The target was the Core-2/I-Branching enzyme from Ancylostoma.

Target sequence: MCSTFAGYMRVGRESLARAPAKEVQQTEYVQKITKNRTKLISRDIDMSCEGLRSRILPPKELKPLKPFSVAYARIVYEGYEFIEDELRSGYHPQNFFCYSVDSKANDEFNRRIEALQKCFPNVLITKARFDINRFGLFMNHAYYECFKLLADKPGWGYLILMQVRLALQ

Starting minibinder sequence: MERRSLEEKERAAMKFFGEALKDLGLNRKVIFVNDDGKVFVLDPKSGKVVVVDADNFDDFDFEDFDEDEREVLAEIIEKFRRFFRR

Structure prediction before any mutation:
Amino acid sequence: MCSTFAGYMRVGRESLARAPAKEVQQTEYVQKITKNRTKLISRDIDMSCEGLRSRILPPKELKPLKPFSVAYARIVYEGYEFIEDELRSGYHPQNFFCYSVDSKANDEFNRRIEALQKCFPNVLITKARFDINRFGLFMNHAYYECFKLLADKPGWGYLILMQVRLALQ
Amino acid sequence: MERRSLEEKERAAMKFFGEALKDLGLNRKVIFVNDDGKVFVLDPKSGKVVVVDADNFDDFDFEDFDEDEREVLAEIIEKFRRFFRR
């Protein structure tokens, strides 16, 4: 905790410098390159299991999580690179990562997010698609799909729900 | 006033999630972190929803949490504090 406090103050400034891939910046980036560089972005993202494991898995063996692991649920529809980076930063084989995909997701996003499930046994992608709005009910249905996938997965003690608004920006 | 109204909506959503978990037979605590960094914790067993202020976590008494559960929760909250201060 003491070292965390000191590092907290310094990391905050560095984190801002390293975080250009927020959803808002992703939107601007897509707008700028749609005309000229969309193919290059697609070719530069290696979605094979070899490529995914290279980017997401930690370089060294992780210590077992104690006393229990956690399960994450997030509603998503765009910004694949941010989602992958988030997965990388929190990856542990004992954790579970459930993505409930909104019906607004385009084919490219669906293909990329579903490739994660193929390559990581602890990544779960929902089959049902809901058009999520901010009134709650469809959001609850989307999370419920993740609850169903997580219900028979062992070892996790907390279910962490990530705010849908962050994913939809 | 609007802050209290928003929190009431968030608490209602957590209660809805609790009923959904009961339907599935799950007895796991649920953590929801909103965009403002507020942390909502639901114990599906009791249906109780508590709001934990990350800045005052040490003052919060989790009656139904053992030491291990509190330790894991503290790590989660610190992680999201760093995230939301970016």

All structures and changes in binding described here were predicted by computation, and none was measured experimentally.

The first mutant, p.Leu24Phe, scored below the starting design. Leu24, in the binder's first helix, lay against Tyr144, Phe147 and Lys148 of a target helix. Phenylalanine kept those neighbors and also reached Ala151, so no lost contact accounted for the drop. The rigid ring may have fitted less well between the helices than leucine.

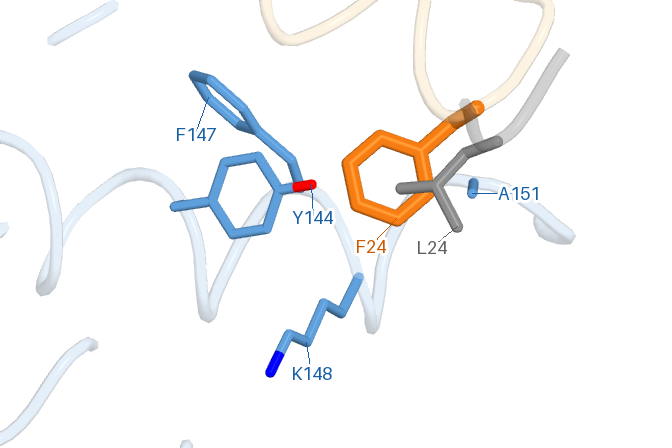
The p.Leu24Phe site, with the old side chain in gray, the new one in orange, and target Tyr144, Phe147, Lys148 and Ala151 in blue. In every panel, a dashed line is a polar contact in that particular model; the text goes by what most predictions agree on, which may be fewer bonds.

With p.Arg82Val, the design scored about level with the start. Arg82, in the binder's second helix, had touched target Tyr8, whereas the short valine found no lasting partner. The binder moved, and its Asp35 gained a hydrogen bond to the backbone of target Arg165. The Tyr8 contact appeared dispensable.

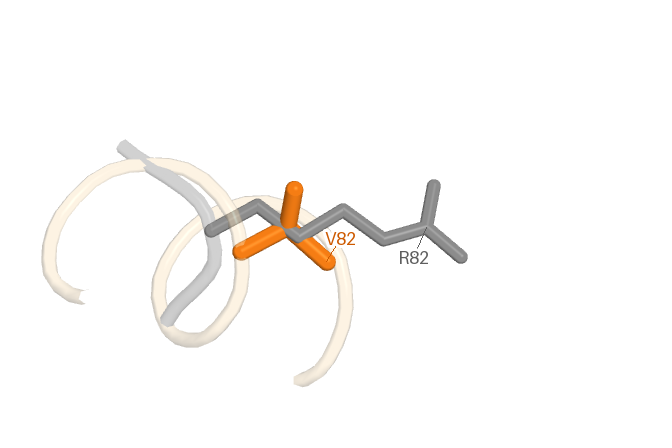
The p.Arg82Val site, with the old binder overlaid on the new pose and no target residue near enough to draw.

The substitution p.Val30Phe was expected to hurt binding badly. Val30 sat in the binder's first strand, facing target Leu159 and Leu161. Phenylalanine met the same leucines, but the binder was displaced, suggesting too little room for a ring where the strands of the two proteins paired.

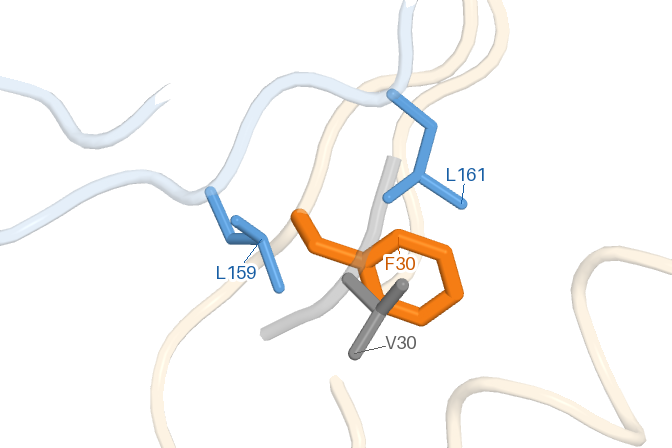
The p.Val30Phe site beside target Leu159 and Leu161.

The p.Asp35Val mutant was expected neither to help nor to hurt. Asp35, in a binder loop, had touched target Gln163 and formed a salt bridge with Arg165. Valine gave up the charge pair but contacted Gln163 and Val164 and made a backbone hydrogen bond with Gln163, while the second helix rearranged its contacts. The salt bridge therefore seemed replaceable.

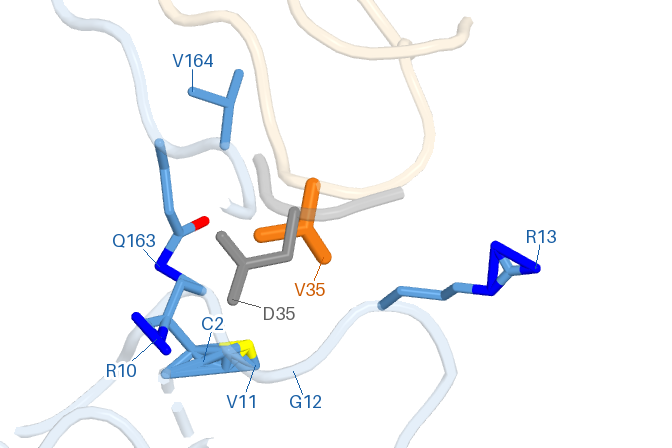
The p.Asp35Val site, old binder overlaid on the new pose, with target residues including Arg10, Arg13, Gln163 and Val164.

Shortening a binder strand residue with p.Ile31Val gave a mutant that scored below the start. Ile31 had rested against target Tyr158 and Ile160 while its backbone hydrogen-bonded to Leu159 and Leu161. Valine preserved the backbone pairing and the Ile160 contact, but the binder shifted and this residue no longer reached Tyr158. Isoleucine's extra carbon probably helped fill that hydrophobic space.

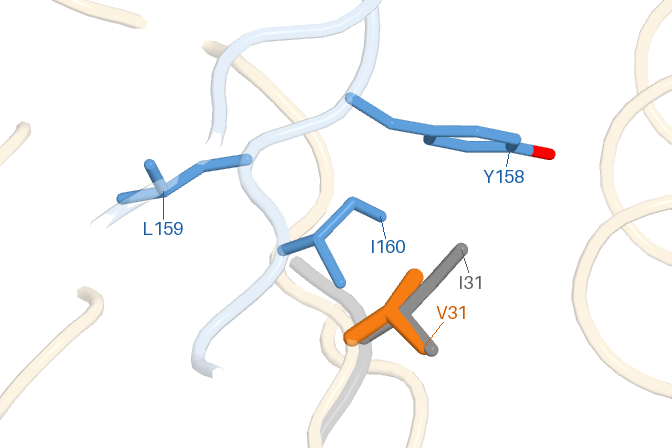
The p.Ile31Val site, old binder overlaid on the new pose, with target Tyr158, Leu159 and Ile160.

At the next strand position, p.Phe32Leu made little predicted difference. Phe32 had contacted target Leu161 and Gln163; leucine kept Leu161 and exchanged Gln163 for Val164. As the binder resettled, its second helix lost some contact with target Tyr158 and gained contact with Val70, Tyr72 and Glu86. An aromatic ring was apparently unnecessary here.

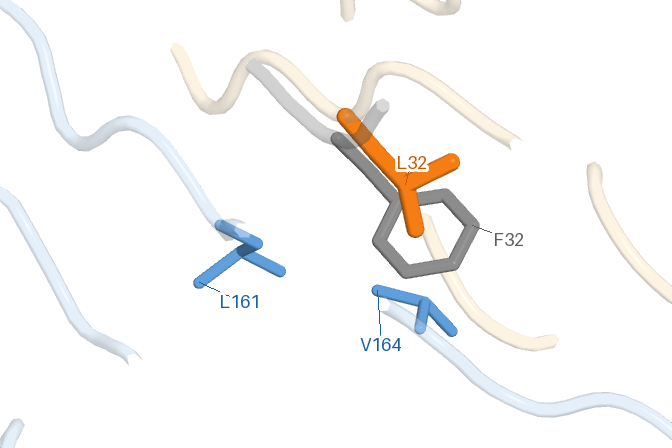
The p.Phe32Leu site, old binder overlaid on the new pose, with target Leu161 and Val164.

The p.Arg28Gln mutant scored much like the start. Arg28, in the loop before the binder's first strand, lay against target Trp156 and Gly157 and hydrogen-bonded to the Trp156 backbone. Glutamine reproduced these interactions despite some movement of the binder, which suggested that the positive charge was not required.

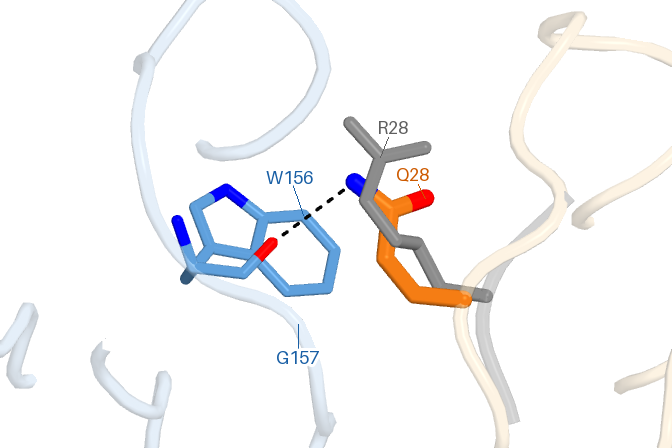
The p.Arg28Gln site beside target Trp156 and Gly157.

At the same position, p.Arg28Leu scored far below the start. Leucine still touched target Trp156 but lost both the hydrogen bond and the Gly157 contact. The binder shifted, and its Leu73 and Ile76 came away from target Tyr158. Set beside the glutamine result, this pointed to a need for a polar group able to bond to the target backbone.

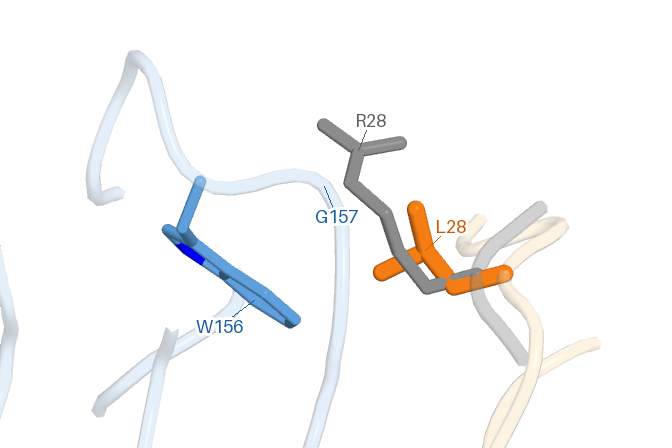
The p.Arg28Leu site beside target Trp156 and Gly157.

The substitution p.Ile76Leu was expected to help binding and was carried forward in the best design so far. Both residues, in the binder's second helix, contacted target Tyr158 and Ile160. Elsewhere, binder Val33 gained contact with target Met162 as binder Phe80 lost it, and binder Asp35 gained a backbone hydrogen bond to target Gln163. Leucine's different branching may have seated the helix and neighboring strand better, though the unchanged local partners left the cause uncertain.

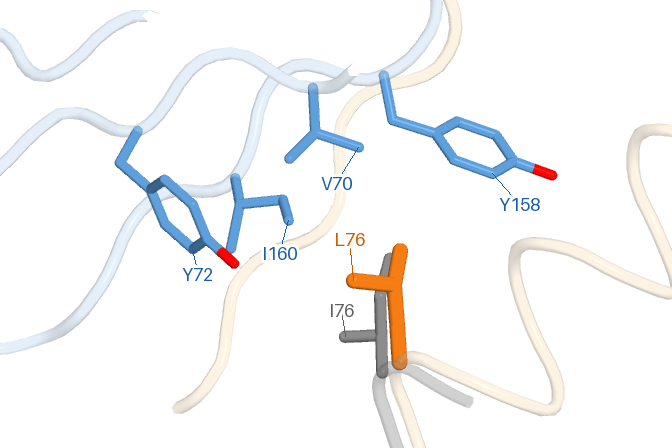
The p.Ile76Leu site among target Val70, Tyr72, Tyr158 and Ile160.

On that background, p.Lys29Gln scored far below the best design so far. Lys29, just before the binder's strand, lay along target Tyr158 and paired its backbone with Leu159. Glutamine kept both interactions and added hydrogen bonds to Gly157 and Tyr158. However, the binder moved, its Phe65 left Tyr158, and its Asp35 lost the bond to target Gln163. The new local bonds may have come at the expense of the wider fit.

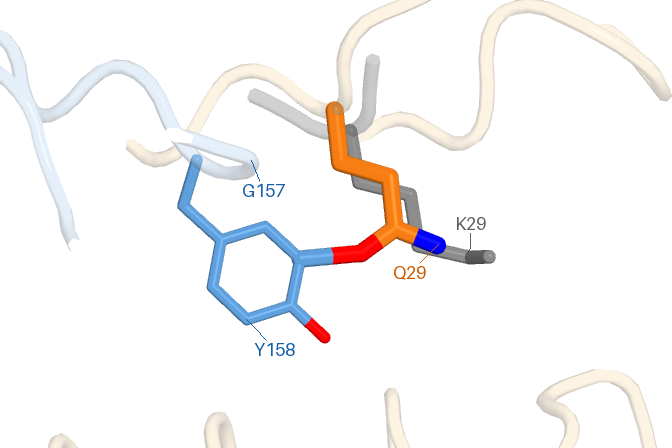
The p.Lys29Gln site, old binder overlaid on the new pose, with target Gly157 and Tyr158.

No clear change in binding was predicted for p.Arg70Tyr. Arginine and tyrosine alike only grazed target Tyr158 from the binder's second helix, which may explain the tolerance. Farther away, the binder gained contacts with target Val164 and Leu166, while its Asp35 lost side-on contact with Gln163 and Arg165.

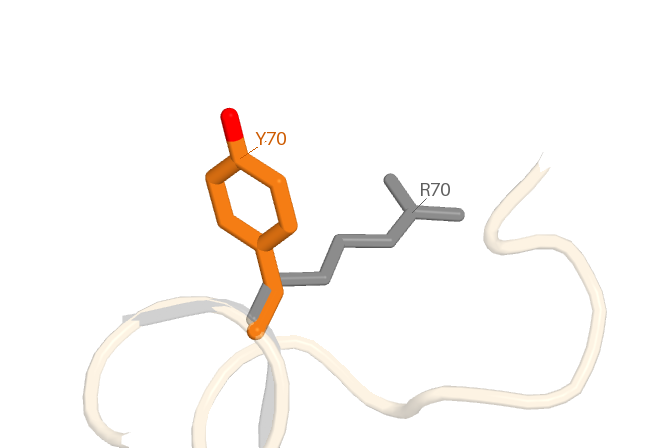
The p.Arg70Tyr site, old binder overlaid on the new pose, with no target residue near enough to draw.

Near the end of that helix, p.Phe83Ile scored on a par with the best design so far. Phe83 had only brushed target Glu86, and isoleucine made no persistent contact after the binder shifted. In this background there seemed to be little to lose.

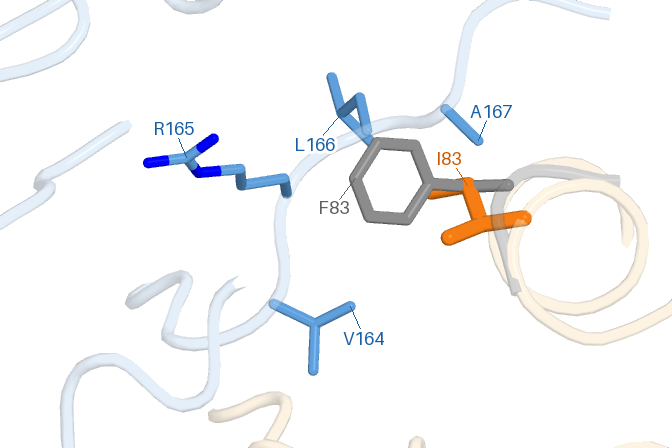
The p.Phe83Ile site, old binder overlaid on the new pose, with target Val164, Arg165, Leu166 and Ala167.

The p.Arg28Trp mutant was expected to hurt binding severely. Arginine had bonded to the backbone of target Trp156, but with tryptophan the binder could not be placed reliably, so its new contacts were unknown. Given that glutamine had been tolerated and leucine had not, this loop position plausibly needed a slender, flexible hydrogen-bond donor, which a bulky indole could not mimic.

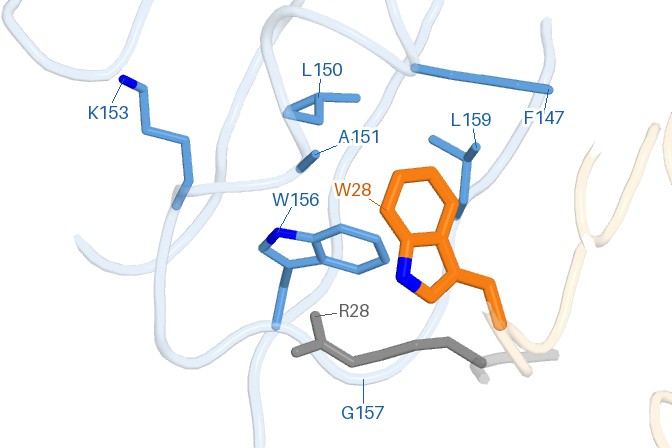
The p.Arg28Trp site with target residues including Phe147, Ala151, Trp156 and Gly157.

Making the binder's strand more polar with p.Phe32Gln was expected to hurt. Glutamine touched target Val164 but lost phenylalanine's contacts with Leu161 and Gln163, and gains elsewhere, at target Arg165 and Tyr72, came with other losses. Since leucine had kept Leu161 and been tolerated, hydrophobic cover of that target residue was probably what mattered.

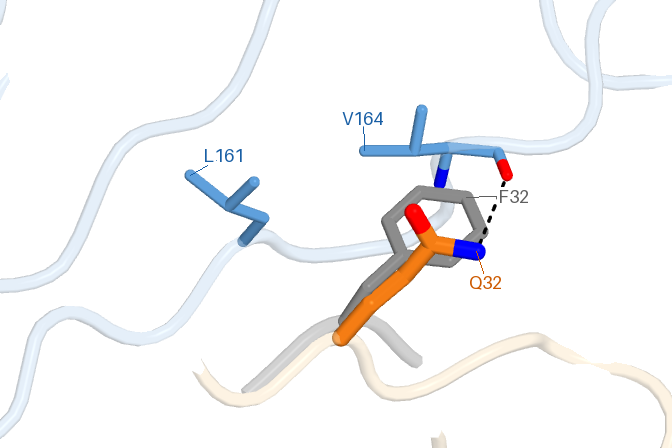
The p.Phe32Gln site, old binder overlaid on the new pose, with target Leu161 and Val164.

The p.Phe84Tyr mutant scored above the best design so far and replaced it, with Leu76 retained. Phe84, at the end of the binder's second helix, had made only glancing contact with target Met162. Tyrosine nestled among target Phe82, Glu86, Met162, Val164 and Arg165 and hydrogen-bonded to Glu86. Binder Val33 and Asn34 also gained backbone hydrogen bonds with target Val164, extending the strand pairing, although binder Asp35 and Leu73 lost contacts. The added hydroxyl likely anchored the ring in a site that offered both nonpolar surface and an acidic partner.

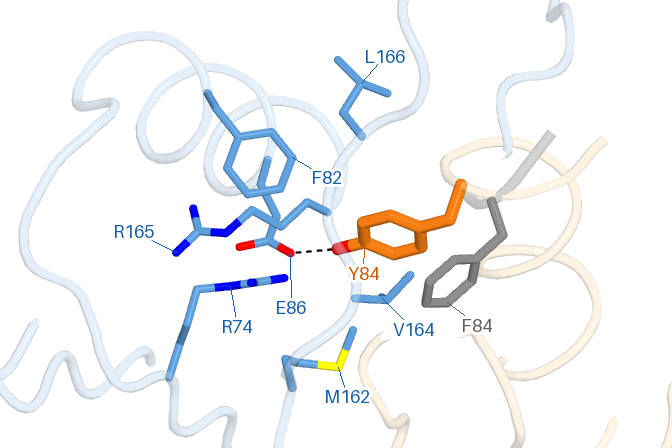
The p.Phe84Tyr site, old binder overlaid on the new pose, with target residues including Phe82, Glu86, Met162, Val164 and Arg165.

Lengthening the acidic loop residue with p.Asp35Glu left the predicted binding about the same. Glutamate retained the backbone hydrogen bond to target Gln163 and also leaned against that residue. As with valine earlier, side-chain identity seemed to matter little here.

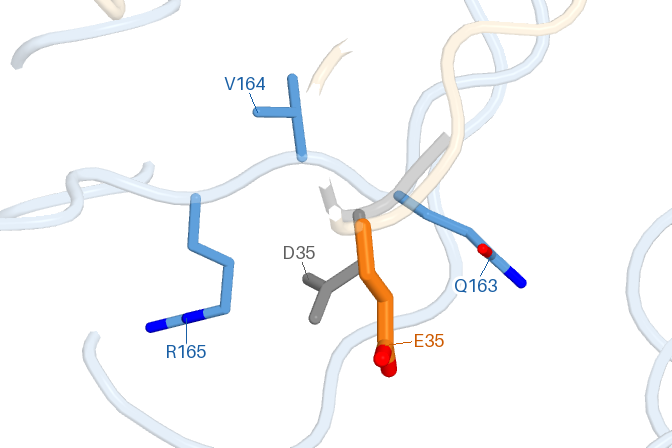
The p.Asp35Glu site beside target Gln163, Val164 and Arg165.

The p.Phe65Tyr mutant scored far below the best design so far. Phe65, in a binder loop, had rested against target Tyr158, which tyrosine scarcely reached. The binder moved, and its Val33 lost backbone hydrogen bonds to target Leu161 and Gln163 as well as contact with Met162. The hydroxyl may have lacked room or a polar partner here, disturbing the strand pairing indirectly.

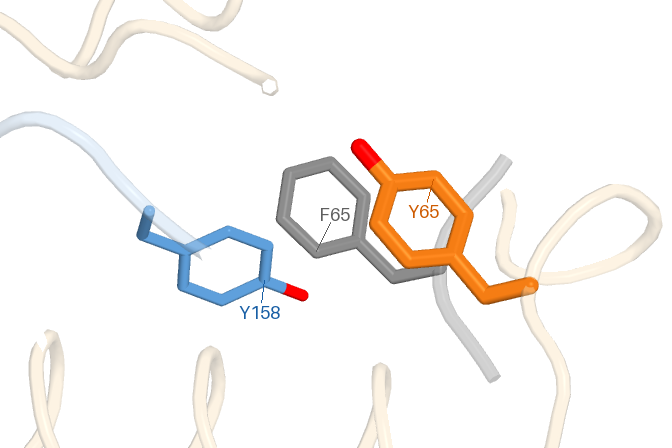
The p.Phe65Tyr site beside target Tyr158.

The best design overall carried p.Ile76Leu and p.Phe84Tyr. It scored far above the start, and its interface was predicted with confidence.

Final sequence: MERRSLEEKERAAMKFFGEALKDLGLNRKVIFVNDDGKVFVLDPKSGKVVVVDADNFDDFDFEDFDEDEREVLAELIEKFRRFYRR

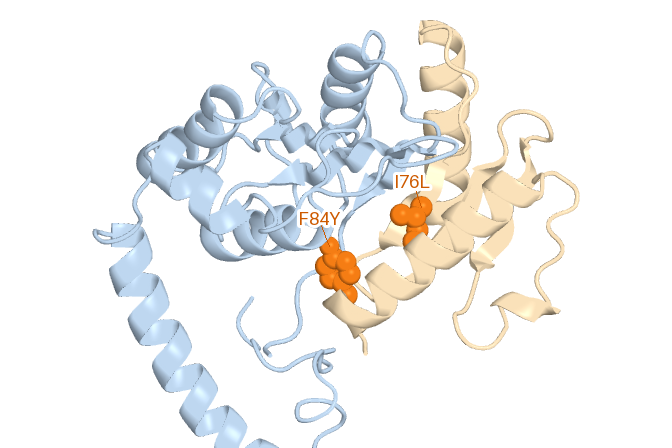
The final complex, with the target in pale blue, the binder in pale orange, and the substituted Leu76 and Tyr84 side chains as orange spheres.

Taken together, the predictions favored a binder strand, running from about residue 29 to 34, that paired with the target backbone from Leu159 to Val164. Its side chains worked best as a compact valine at 30, an isoleucine at 31 reaching target Tyr158 and Ile160, and a phenylalanine or leucine at 32 covering target Leu161. Ahead of the strand, position 28 suited arginine or glutamine, able to bond to the target's Trp156 backbone, and position 29 suited lysine.

On one side, the binder's first helix laid Phe17, Ala20, Leu21 and Leu24 against the target helix bearing Phe147, although only position 24 was tested. On the other, the predictions favored binder Phe65 and Leu76 against target Tyr158, and binder Tyr84 bonded to target Glu86. Binder positions 35, 70, 82 and 83 tolerated the changes tried. The choices predicted to weaken binding, and so to be avoided, were phenylalanine at 24 or 30, leucine or tryptophan at 28, a shorter side chain at 31, glutamine at 29 or 32, and an added hydroxyl at 65.